Interviewer: This site on a putative pterin-4-alpha-carbinolamine dehydratase from Gelidibacter mixes acidic side chains, which like water, with exposed nonpolar ones. How does an 84-residue minibinder cover such a surface?

The target is: MSPLSEETIEKKLLHFPDWEYYDNALHAEFEFDNFKDCFSAMSRIAFECEAQNHHPEWKNVYNMLTISLSTHSAKGVTEKDFKLAEAIEAIVEVQE

The starting binder, our initial working design, is: MSELERNLAKMSKRGRRRVERLLARGLRLLFDGAEELTIPHTDRRVEDVFTITARRVAPNIVDVTVRFDGLGGVIVRFRVTRRQ

Predicted complex (target, then binder):
């Protein structure tokens, strides 16, 4: 699987407004009202990661969740990263 | 406060950030060669539903229309000029 070109990524990001592309990965930061809501979202995201067999690099500090998506075997960003990003947006959207 | 800012203030924090990011990204694409873009955005929150339409009308000039579909269809139009 080959990584998507930067041009393709930027065009796709027109439909993924919570995400940015830099350092060869997709990045998003989500702020929740409290730790409980953040952890709940992380739990739901984890189930989706297992369903897709695709997992993020992420960090949680209190009510903040930072997520980076890339496809290591492709050495870049692929459609798998966008598929997971779509699911993450849907999960975070419901909670807000 | 501009008309754009007044309508952005009626959106959620996340919805406002989405408009700002998509505008910046769209403008970059248009100034880099694209002629026209239409970016519809659906959302569970009605106040966060919008459509951005932008057209490059000269090499350094883009006309932008933001329609706040979820705020009664309010339309805000403005022109962006980039110096070289």
């Amino acid at each position: 699987m080959s990584p998507l070109s930067e041009e393709t990524i930027e065009k796709k990001l027109l439909h993924f407004p919570d995400w940015e592309y830099y350092d060869n990965a997709l990045h998003a930061e989500f702020e929740f009202d409290n730790f409980k809501d953040c952890f709940s979202a992380m739990s739901r995201i984890a189930f989706e990661c297992e369903a897709q067999n695709h997992h993020p690099e992420w960090k949680n500090v209190y009510n903040m969740l930072t997520i980076s998506l890339s496809t290591h075997s492709a050495k870049g960003v692929t459609e798998k990263d966008f598929k997971l990003a779509e699911a993450i947006e849907a999960i975070v959207e419901v909670q807000e | 406060m501009s008309e754009l800012e007044r309508n952005l203030a009626k959106m959620s924090k996340r919805g406002r950030r989405r408009v700002e990011r998509l505008l910046a990204r769209g403008l970059r694409l248009l100034f880099d060669g694209a002629e026209e873009l239409t970016i519809p955005h659906t959302d569970r929150r009605v106040e966060d539903v919008f459509t951005i339409t932008a057209r490059r009308v000269a090499p350094n000039i883009v006309d932008v229309t933001v329609r706040f579909d979820g705020l009664g269809g309010v339309i805000v139009r403005f022109r962006v000029t980039r110096r070289q």

Designer: It has to bury nonpolar surface without leaving charges stranded. Every structure here is a computed model, and every binding outcome is a prediction rather than a measurement.

Interviewer: Binder R18 lies against target P17 and forms salt bridges with target D18 and E93, while binder R44 rests on target E93 and V94. What do R18D and R44I together do to affinity?

Designer: They reduce predicted affinity, and no reliable bound arrangement emerges. Aspartate probably repels the acids that arginine attracts, though I cannot separate the two mutations.

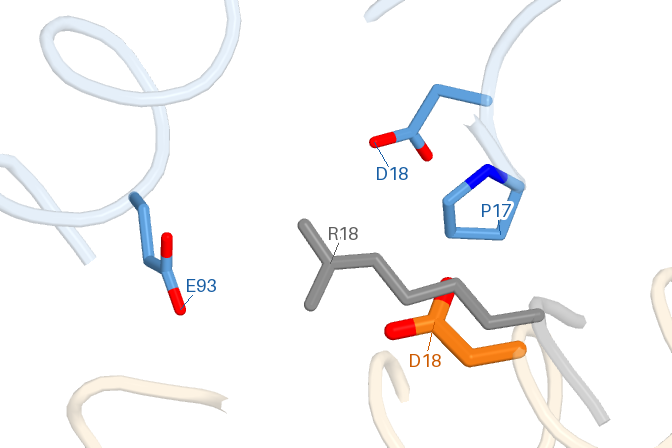
R18D is shown with the old side chain in gray, the new one in orange, and target P17, D18 and E93 in blue. In every panel, a dashed line is a polar contact in that particular model; only those that persist from model to model count as bonds in the text.

Interviewer: Binder R21 pairs with target E20, and binder L29 touches target L14. Could R21P with L29Y boost binding?

Designer: No, they likely reduce it, and the model cannot place the binder with confidence. Both sit in the binder's second helix, which proline may disrupt, but the bulkier tyrosine could also contribute.

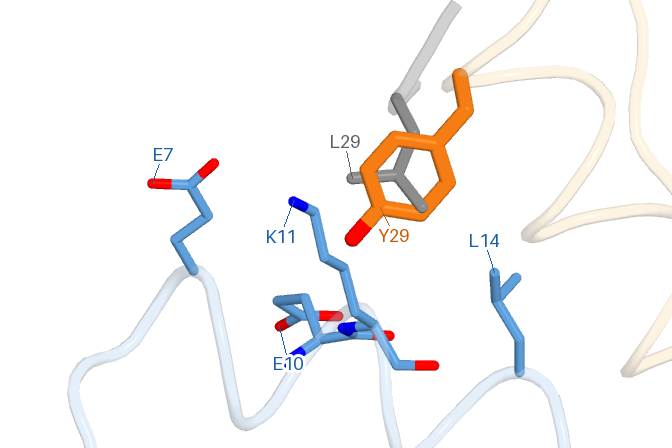
L29Y is shown with target E7, E10, K11 and L14.

Interviewer: On that helix, R14 bridges to target D18, E93 and E96 and leans on target F30. Would you expect R14H to help the binder engage?

Designer: No, it is predicted to hinder engagement. The bound position becomes uncertain, plausibly because a shorter, mostly neutral histidine serves that acidic cluster poorly.

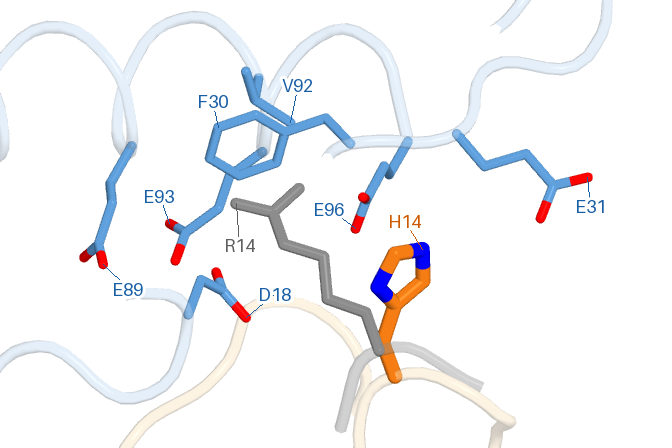
R14H is shown with target D18, F30, E31, E89, V92, E93 and E96.

Interviewer: Binder D32 has no lasting target contact, and D43, in a binder loop, sits near target E93. What do D32R and D43S do to affinity?

Designer: They raise predicted affinity, and both enter the working design. R32 forms a salt bridge with target E10, and S43 hydrogen-bonds to target E93. Added attraction, relief of like-charge repulsion, or both could be responsible.

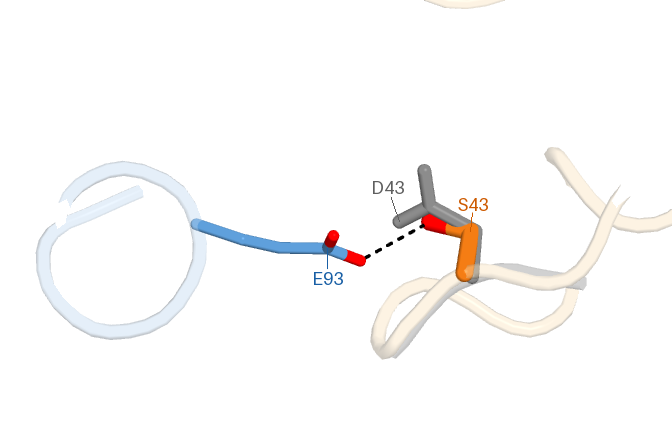
D43S is shown with target E93.

Interviewer: K10, in the binder's first helix, has no regular partner on the target. Could K10A boost binding?

Designer: No, predicted binding stays about level, so K10 remains. Alanine finds no partner either, suggesting this position lies outside the interface.

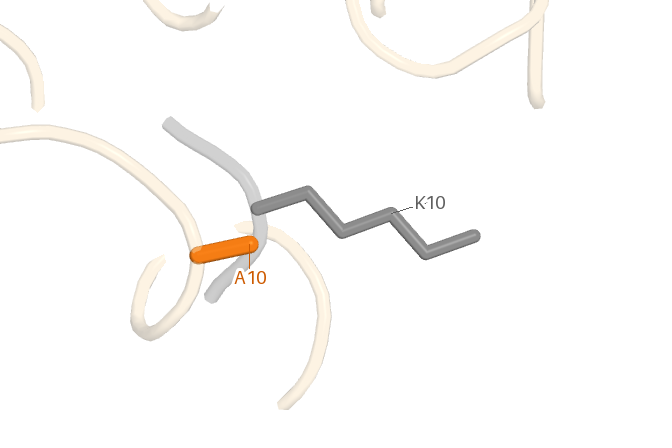
K10A is shown with no target residue close enough to draw.

Interviewer: In the working design, R14 pairs with target D18 and E96 and touches target F30. Would you expect R14S to help?

Designer: No, I expect it to hinder engagement. Serine hydrogen-bonds to target E96, and binder R18 picks up a salt bridge to that same acid. These apparently fail to replace a long, charged side chain at position 14.

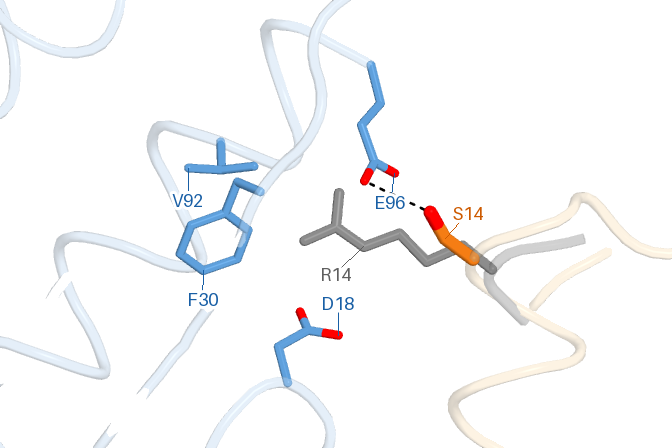
R14S is shown with target D18, F30, V92 and E96.

Interviewer: A58, in the binder's second strand, makes no consistent target contact. What does A58G do to affinity?

Designer: It leaves computed affinity roughly alone, and A58 stays. Glycine makes no consistent contact either, so the interface probably feels little difference.

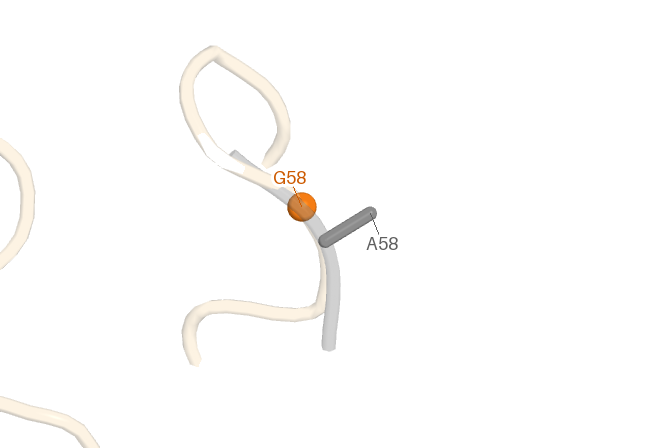
A58G is shown with no target residue near enough to draw.

Interviewer: Binder L22 nestles against target L14 and P17, while binder R28 only grazes target E10. Could L22F with R28A boost binding?

Designer: No, the pair is expected to weaken it, and gives no dependable model of the complex. Phenylalanine may crowd the nonpolar patch, or the lost positive charge may matter.

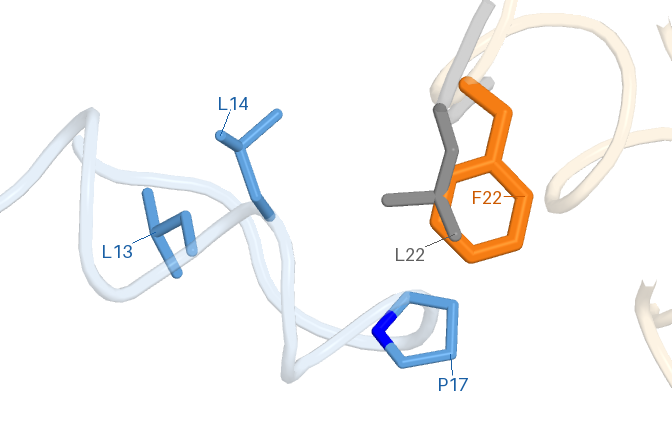
L22F is shown with target L13, L14 and P17.

Interviewer: Binder R18 now covers target P17 and pairs with target D18. Would you expect R18V to help engagement?

Designer: No, it is predicted to hinder it severely. The binder's placement is unresolved, but valine removes the charge, and its branching near the backbone suits helices poorly. Both may contribute.

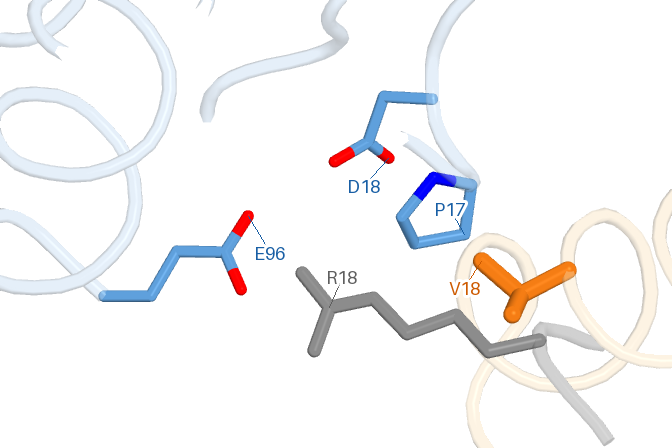
R18V is shown with target P17, D18 and E96.

Interviewer: R25, on the binder's second helix, hydrogen-bonds to the target backbone at L13, F16 and W19. What does R25Y do to affinity?

Designer: It lowers modelled affinity. Tyrosine rests on target L13 and keeps only the backbone bond to target W19. Its rigid ring may fit too poorly to repay the lost bonds.

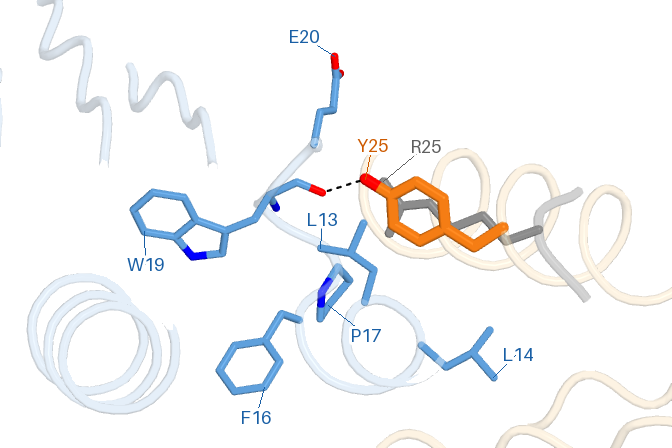
R25Y is shown with target L13, L14, F16, P17, W19 and E20.

Interviewer: Binder S43 hydrogen-bonds to target E93. Could S43R strengthen binding?

Designer: No, computed binding is about unchanged, so S43 stays. Arginine forms salt bridges with target E89 and E93, but the cost of shedding water and immobilizing a flexible side chain may cancel their benefit.

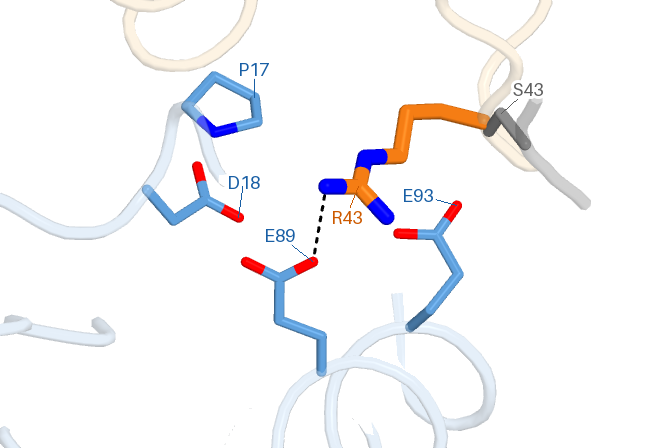
S43R is shown with target P17, D18, E89 and E93.

Interviewer: H41, in the binder's first strand, touches target P17. Would you expect H41V to help?

Designer: Yes, it is predicted to help, and it joins the working design. Valine has no persistent target contact. Elsewhere, binder R14 gains a salt bridge to target E93, while binder R25 gains contact with target L14 and loses its bond to target F16. Valine favors strands, so the benefit may be indirect, but the contacts leave the cause open.

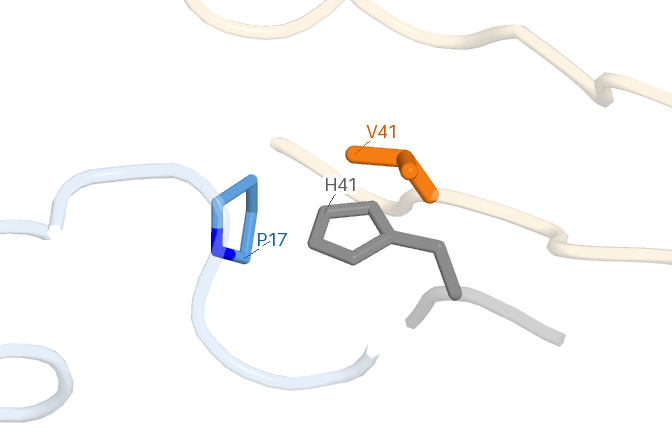
H41V is shown with target P17.

Interviewer: Binder R25 now bonds to the backbone of target L13 and W19 and lies against target L13 and L14. What does R25L do to affinity?

Designer: It raises predicted affinity greatly and is carried forward. Leucine gives up those hydrogen bonds and fits against target E10, L13 and L14, while binder R21 gains contact with target D18. A compact nonpolar side chain probably covers this patch without the cost of partly burying a charge.

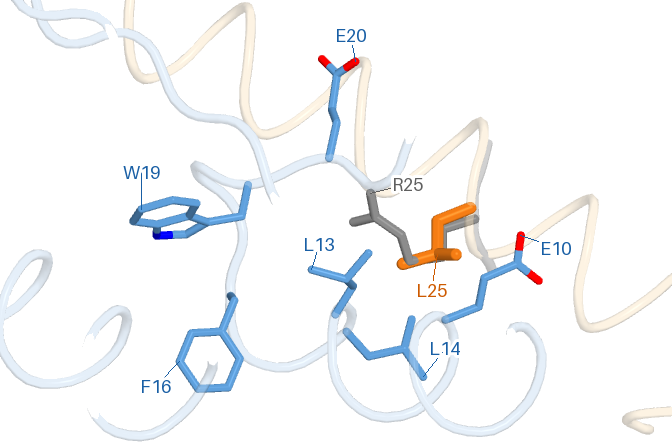
R25L is shown with target E10, L13, L14, F16, W19 and E20.

Interviewer: With that leucine against target E10, L13 and L14, could L25M boost binding?

Designer: No, predicted binding falls sharply. Methionine still reaches target E10 and L13 but loses L14, which tyrosine also misses. That suggests leucine's branched shape matters beyond simply being nonpolar.

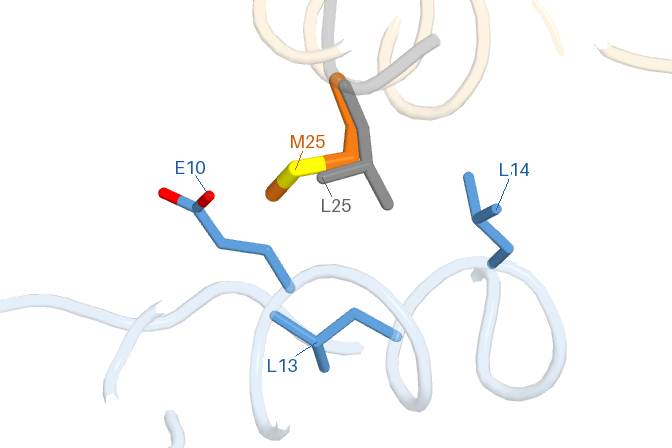
L25M is shown with target E10, L13 and L14.

Interviewer: In the binder's loop, R44 touches target E93 and V94, and its hydrogen bonds with E93 involve each partner's backbone. Would you expect R44M to help engagement?

Designer: No, modelled engagement seems unaffected, so R44 stays. Methionine still touches target E93 and bonds to it through the binder backbone, which may be what counts here. Losing the other R44 contacts, and that between binder L29 and target E10, apparently costs little.

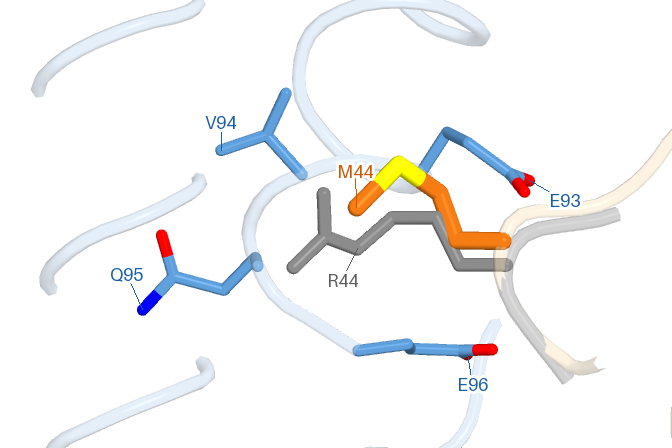
R44M is shown with target E93, V94, Q95 and E96.

Interviewer: Binder R18 sits on target P17 and now bridges to target D18 and E93. What does R18A do to affinity?

Designer: It reduces predicted affinity. Alanine only brushes target P17 and forms no salt bridges. Since alanine suits helices, the loss points to arginine's reach and charge.

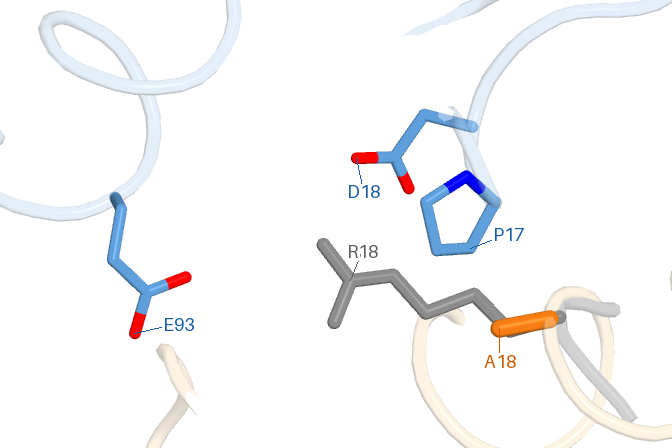
R18A is shown with target P17, D18 and E93.

Interviewer: Which design comes out best overall?

Designer: The one carrying R25L, D32R, H41V and D43S. It is predicted to bind far better than the start, with a confidently modelled interface.

Its sequence is: MSELERNLAKMSKRGRRRVERLLALGLRLLFRGAEELTIPVTSRRVEDVFTITARRVAPNIVDVTVRFDGLGGVIVRFRVTRRQ

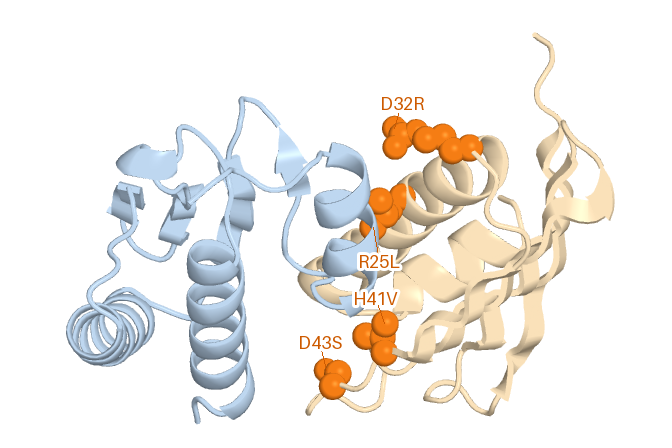
The whole final complex is shown with the target in pale blue, the binder in pale orange, and side chains that differ from the start as orange spheres.

Interviewer: So what does this target want from a binder?

Designer: The predictions favor a helix with a closely fitted nonpolar patch flanked by positive charge. Binder L22, L25 and L29, joined by I39 from a strand, gather around target L14, with the clearest evidence for leucine at 25. On one side, binder R14 and R18 reach target D18 and E93, and every design replacing either fares worse. On the other, binder R28 and R32 meet target E10. Binder K13 and R21 add salt bridges to target E31 and E20, though these last four residues have no individual test.

Beyond the helix, the predictions favor valine over histidine at binder position 41, and accept serine or arginine at 43 and arginine or methionine at 44. They argue against shorter, uncharged side chains at 14 and 18, and against tyrosine or methionine at 25. Paired mutations also suggest, less firmly, avoiding acids that face the target's acids, proline within the helix, and aromatic rings at binder positions 22 and 29.